# Reading a Designed Interface on a Proteasome Alpha Subunit

## The two chains and the site

Our target is a proteasome alpha-type subunit from Rhabditomorpha, a group of nematodes. The binder is a minibinder of 87 residues.

Target sequence: MSRGSSAGFDRHITIFSPEGRVYQVEYAFKAINSTNLTAVAVKGVDTAVIAIQKRVPDTLLFISYDDEKGPEVYRVDPAGYYRGMKGVAVGVKQVPATSFLEKKIKKKADLTSTESIELAIEALQSSLGIDVRSKDLEVVVVSKDNTKFTKLTNDQVEHHLNQIANRD

Starting binder sequence: DELDEVEEEFKELFRENGVGSEENSESIRSLERAFSSVRKIEEGEGEPVSLGLFFNTKKKRMAGVMNIRSLQQLRVVLKVLREIFSQ

Look first at the target's surface. Its strands offer a greasy patch, including Ile50, Ile52, Leu61, Phe62, Ile63 and Val140. Acidic residues sit around it: Asp58, Asp66, Asp67, Glu72 and Glu138. Loops at Val56 to Thr59, Val76 to Tyr82 and Lys144 to Phe149 complete the site.

The binder lays its strand 2 alongside a target strand, pairing backbone to backbone, with strand 1 and helix 3 contributing side chains on either side. Each mutant is compared with the reference, the best design at that point, and replaces it only if predicted to bind better. All the structures and binding effects here are computed, not measured, and they may be wrong.

## Helix 2, the start of strand 2, and helix 3

The first mutant carries Glu22Trp, on the binder's helix 2. The model says this edit leaves the interface with the target about as strong as before, so the reference stays. Glu22 has no steady target contact, and neither does Trp22, although the predicted pose shifts. A large aromatic ring probably adds little where it finds no lasting partner.

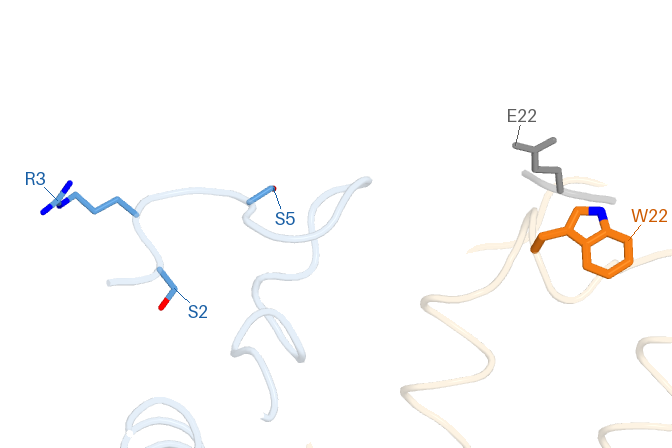
Close-up of Glu22Trp near target residues Ser2, Arg3 and Ser5, with the old side chain gray, the new one orange and the target blue. In every panel, a dashed line is a polar contact in that particular model; a bond that most other predictions lack is treated as absent in the text.

Next comes Lys60Tyr, at the start of strand 2. This variant is predicted to bind the target less tightly than the reference, and it is dropped. Lys60 lies against the target's Asp66 and forms a salt bridge with it. The model cannot place Tyr60 reliably, but tyrosine has no positive charge to offer that acid, a likely reason for the loss.

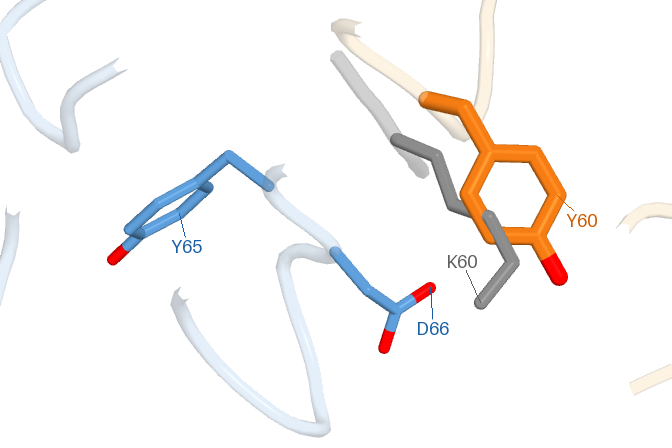
Close-up of Lys60Tyr beside target residues Tyr65 and Asp66.

The next mutant has Val76Glu, on helix 3. Scored against the target, it shows a predicted loss in affinity, and the reference stands. The binder's Val76 only grazes the target's Val76, Asp77, Pro78 and Gly80. Glu76 has no dependable placement, but a negative charge near Asp77 and nonpolar neighbors is plausibly unwelcome.

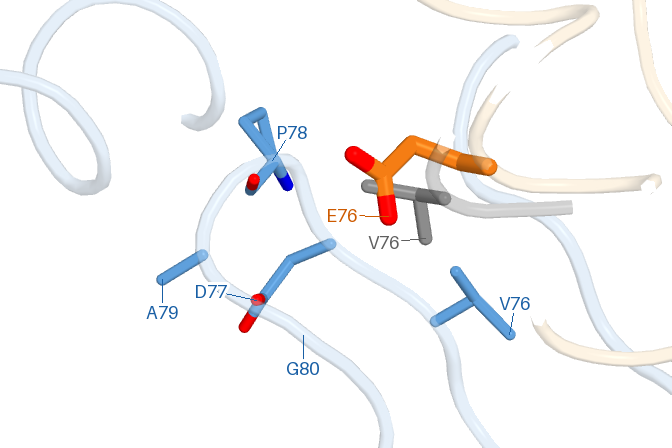
Close-up of Val76Glu on the binder, near target residues Val76, Asp77, Pro78, Ala79 and Gly80.

## Strand 1 and strand 2, side by side

Now Asn56Lys, on strand 1. If this edit is introduced, the expected verdict for binding is improvement, and the mutant becomes the reference. Asn56 hydrogen-bonds through its side chain to the backbone of the target's Thr147, and Lys56 does the same. The listed contacts therefore don't explain the gain.

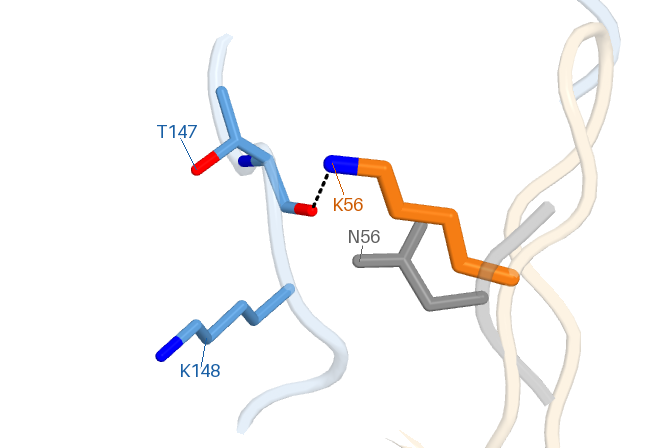
Close-up of Asn56Lys near target residues Thr147 and Lys148.

On strand 2, the next edit is Met66Gln. For the binder carrying it, association with the target is predicted to be disfavored relative to the reference, which stays. Met66 rests on the target's Asp58 and Leu60. Gln66 keeps Leu60 and gains a side-chain hydrogen bond to the backbone of Asp58, but the pose shifts. Lys56 loses its bond to Thr147, and Glu83 loses its bond to Tyr82. Those losses may outweigh the local gain.

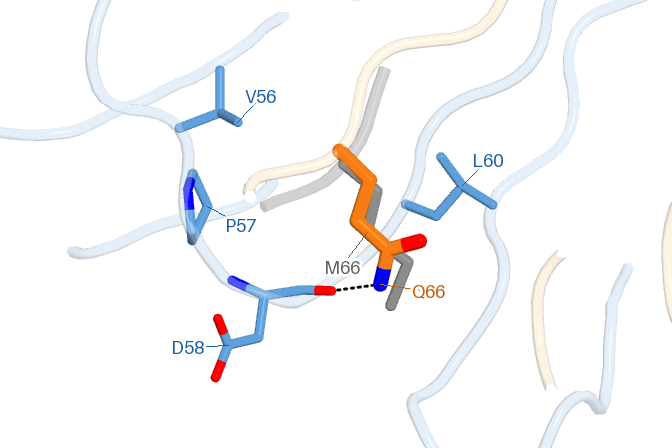
Close-up of Met66Gln near target residues Val56, Pro57, Asp58 and Leu60.

The next mutant combines Met62Gln and Gly64Arg, both on strand 2. The model says the pair greatly weakens the interface with the target, so neither edit is kept. Met62 lies against the target's Phe62 and Ser64, while Gly64 makes only slight contact with Leu61 and Phe62. Neither new side chain is placed with confidence. Polar and charged groups probably suit this greasy stretch poorly, but the pair does not show which edit does the harm.

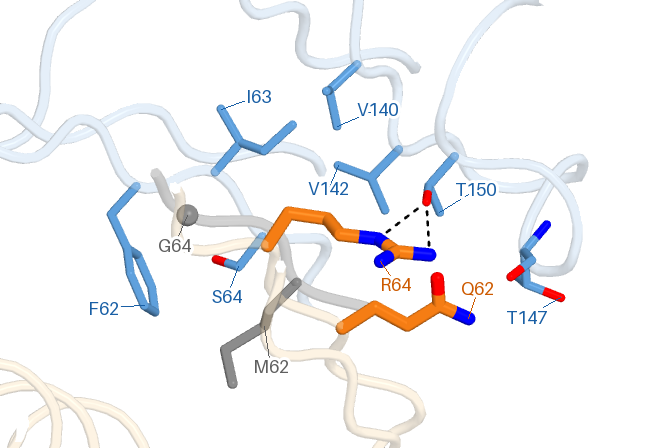
Close-up of Met62Gln and Gly64Arg near target residues Phe62, Ile63, Ser64, Val140, Val142, Thr147 and Thr150.

Another pair follows: Phe54Met on strand 1 and Glu83Met on helix 3. This variant is predicted to bind the target less tightly than the reference, which is retained. Phe54 sits against the target's Val140 and Phe149, and Met54 keeps both while adding Thr150. Glu83 hydrogen-bonds to Tyr82. Met83 cannot make that bond through its side chain, though it touches Tyr74 and Tyr82. Losing the polar partnership may matter, but the two edits are not separated.

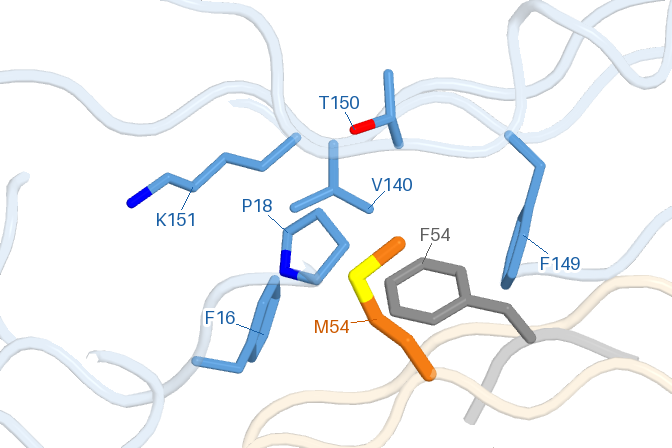
Close-up of Phe54Met near target residues Phe16, Pro18, Val140, Phe149, Thr150 and Lys151.

Next, Gly52Arg on strand 1 joins Val65Phe on strand 2. Scored against the target, the pair brings a large predicted gain in affinity, and both edits enter the reference. Gly52 has no steady target contact, whereas Arg52 forms a salt bridge with Glu138. Val65 touches Ile50, Val56 and Pro57. Phe65 keeps Ile50 and reaches Ile52 and Val140, with its backbone still paired to Leu61. Opposite charge and added greasy surface both fit the site, but the credit belongs to the pair.

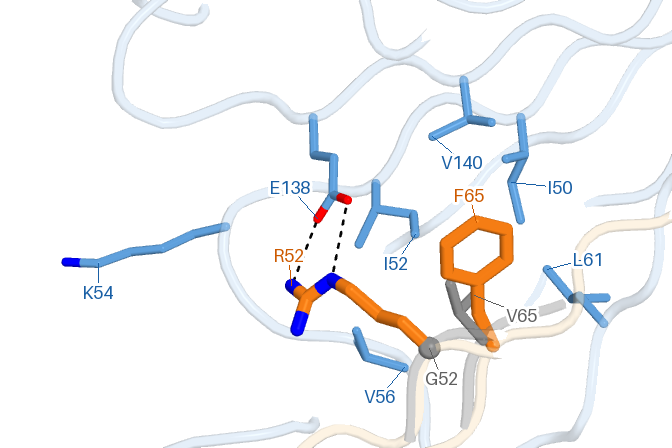
Close-up of Gly52Arg and Val65Phe near target residues Ile50, Ile52, Lys54, Val56, Leu61, Glu138 and Val140.

Met66Gln returns, now in a reference that contains Arg52 and Phe65. If the edit is introduced here, the predicted verdict for binding is improvement, and Gln66 is carried forward. As before, Gln66 keeps Leu60 and hydrogen-bonds to the backbone of Asp58. This time the Lys56 and Glu83 bonds are not among the losses; only a bond from Gln87 to Tyr82 goes. The value of this edit seems to depend on its surroundings.

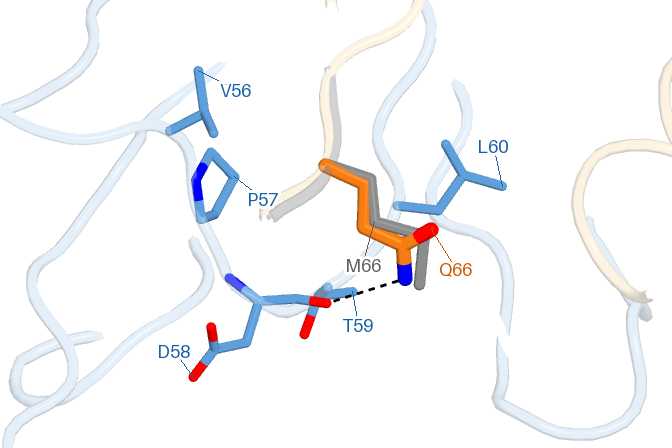
Close-up of Met66Gln near target residues Val56, Pro57, Asp58, Thr59 and Leu60.

## The far end of strand 2 and its neighbors

The next mutant carries Asn67Arg, near the end of strand 2. Its association with the target is predicted to be on par with the reference, which does not change. Asn67 hydrogen-bonds to Asp58, and its backbone pairs with Pro57. Arg67 keeps the backbone pairing but loses the Asp58 bond and comes near the target's Arg55, a like charge. The backbone link may be what counts most here.

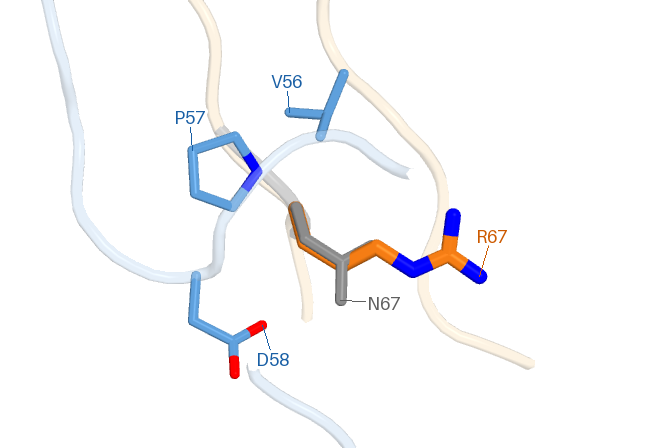
Close-up of Asn67Arg near target residues Val56, Pro57 and Asp58.

Gln66Asn on strand 2 is now paired with Val76Tyr on helix 3. The model says this combination greatly weakens the interface, and the reference stays. Gln66 contacts Asp58 and Leu60; Val76 lightly meets the loop from Val76 to Gly80. Neither replacement has a trustworthy position. Asparagine's shorter reach and tyrosine's bulk are both possible culprits, and the mutant cannot separate them.

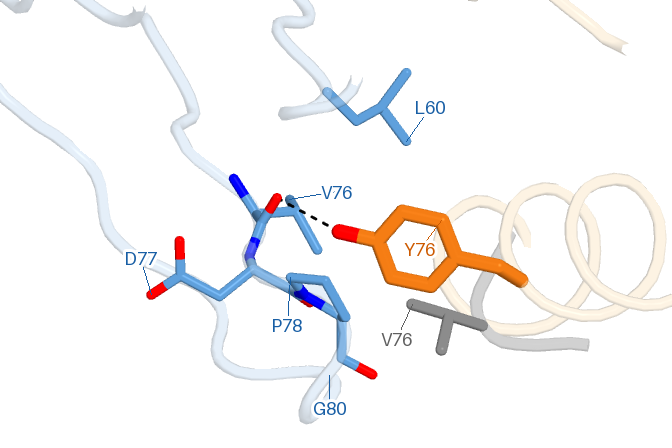
Close-up of Val76Tyr on the binder, near target residues Leu60, Val76, Asp77, Pro78 and Gly80.

In the loop after strand 2 comes Arg69His. This variant is predicted to bind about as tightly as the reference, so the edit is not adopted. Arg69 forms a salt bridge with Asp58, while His69 holds no steady contact. That salt bridge apparently contributes little to the predicted binding.

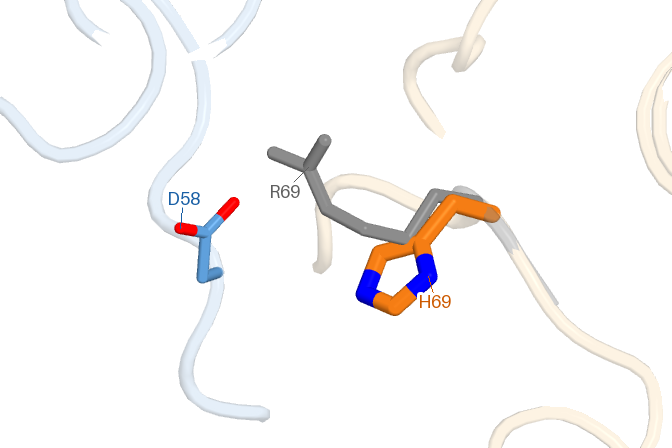
Close-up of Arg69His near target residue Asp58.

Phe65Met returns us to strand 2. Scored against the target, it brings no real predicted change in affinity, and Phe65 remains. Phe65 covers Ile50, Ile52 and Val140. Met65 keeps the two isoleucines, trades Val140 for Val56 and Pro57, and preserves the backbone pairing with Leu61. Either large, greasy side chain seems to serve.

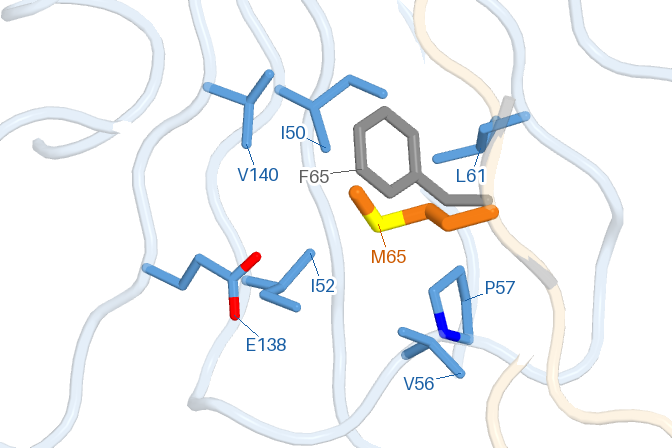
Close-up of Phe65Met near target residues Ile50, Ile52, Val56, Pro57, Leu61, Glu138 and Val140.

## Strand 1, the helices, and the middle of strand 2

On strand 1, the next edit is Arg52Glu. If it is introduced, the predicted verdict for binding is impairment, and Arg52 stays. Arg52 touches Val56 and forms a salt bridge with Glu138. Glu52 still touches Val56, but now sets a negative charge near another. That repulsion is the likely cause.

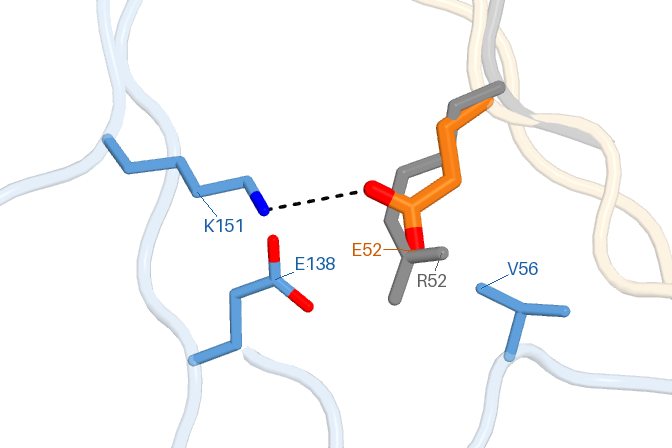
Close-up of Arg52Glu near target residues Val56, Glu138 and Lys151.

Val77Ile sits on helix 3. For the binder carrying it, association with the target is predicted to be on par with the reference, and the edit is left out. Both side chains rest on Leu60. The extra carbon of isoleucine evidently brings no clear advantage.

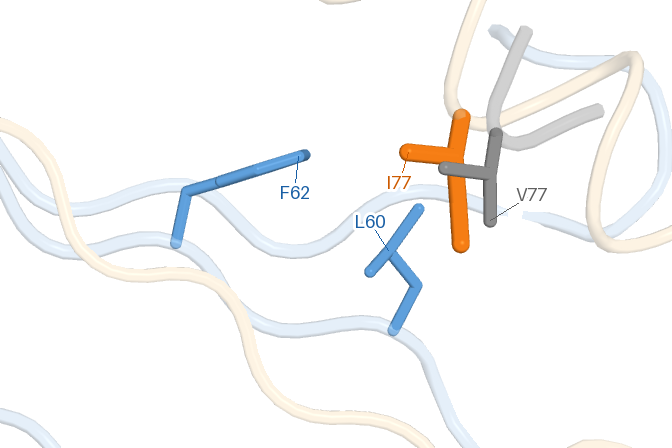
Close-up of Val77Ile near target residues Leu60 and Phe62.

Back on helix 2, the next mutant has Glu23Phe. The model says it leaves the interface with the target essentially intact, so the reference holds. Neither Glu23 nor Phe23 has a steady target contact, which fits the flat result.

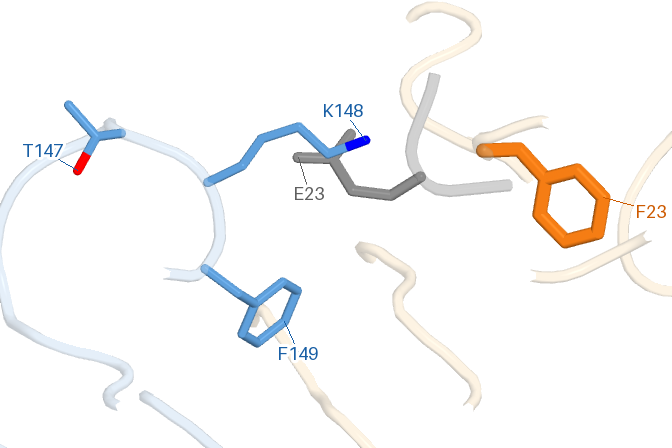
Close-up of Glu23Phe near target residues Thr147, Lys148 and Phe149.

Ala63Phe lies in the middle of strand 2. This variant is predicted to bind the target much less tightly than the reference, and Ala63 stays. Ala63 meets Phe149 and pairs through its backbone with Ile63. Phe63 keeps that pairing and touches Ile50, Ile63 and Val140, yet it loses Phe149. The new contacts look favorable, so they don't explain the drop; crowding by the larger ring is one possibility.

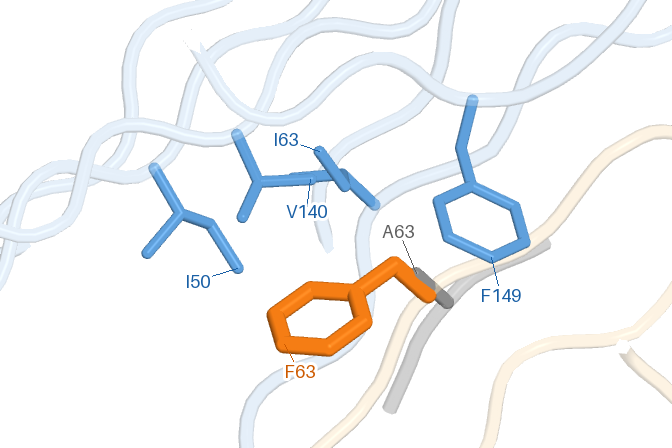
Close-up of Ala63Phe near target residues Ile50, Ile63, Val140 and Phe149.

Phe55Leu on strand 1 is combined with Asn67Arg on strand 2. Scored against the target, the pair gives no clear predicted change in affinity, and neither edit is adopted. Phe55 rests on Phe62, while Leu55 has only a glancing contact with Phe149. Arg67 again sits near Arg55 and keeps its backbone bond to Pro57. Contacts from Glu83 and Ile84 to Tyr82, Phe62 and Tyr74 appear, and may offset what is lost.

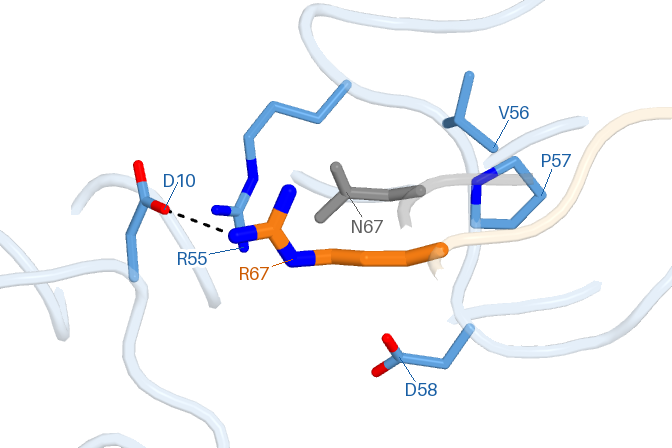
Close-up of Asn67Arg near target residues Asp10, Arg55, Val56, Pro57 and Asp58.

## The final design

The last reference is the overall best. It differs from the start by Gly52Arg, Asn56Lys, Val65Phe and Met66Gln, and is predicted to bind far more tightly.

Final binder sequence: DELDEVEEEFKELFRENGVGSEENSESIRSLERAFSSVRKIEEGEGEPVSLRLFFKTKKKRMAGFQNIRSLQQLRVVLKVLREIFSQ

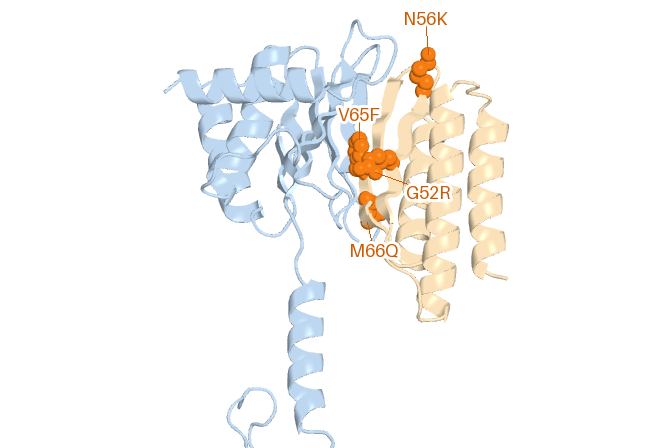
The whole final complex, with the target pale blue, the binder pale orange, and the side chains that differ from the start shown as orange spheres.

## What this target wants from a binder

The predictions favor a strand laid along the target's own, with side chains matched to what lies beneath. At position 65 they favor a large, greasy residue over Ile50 and Ile52, and phenylalanine and methionine do about equally well. At position 63 they favor small alanine over phenylalanine. Methionine at 62 and glycine at 64 are the safer choices, though their replacements were only tried together.

Charge should answer charge. Lysine at 60 suits Asp66, and arginine at 52 suits Glu138 better than glutamate does. Whether arginine alone beats glycine there remains open. Not every salt bridge matters equally, since losing the one at 69 costs little.

At position 66, glutamine is favored once Arg52 and Phe65 are present, but not before. Position 67 tolerates arginine while its backbone bond to Pro57 persists. On helix 3, position 76 disfavors glutamate, and tyrosine there is suspect but not isolated. Lysine at 56 is favored for reasons the contacts don't reveal.

Avoid acids near Glu138 or Asp77, and bulk at position 63. Don't expect much from aromatic residues on helix 2, at 22 or 23, where they find no steady partner. Arg61, which bonds with Tyr65, Asp67 and the loop around Asn146, looks central in the model, but no mutant here tests it directly.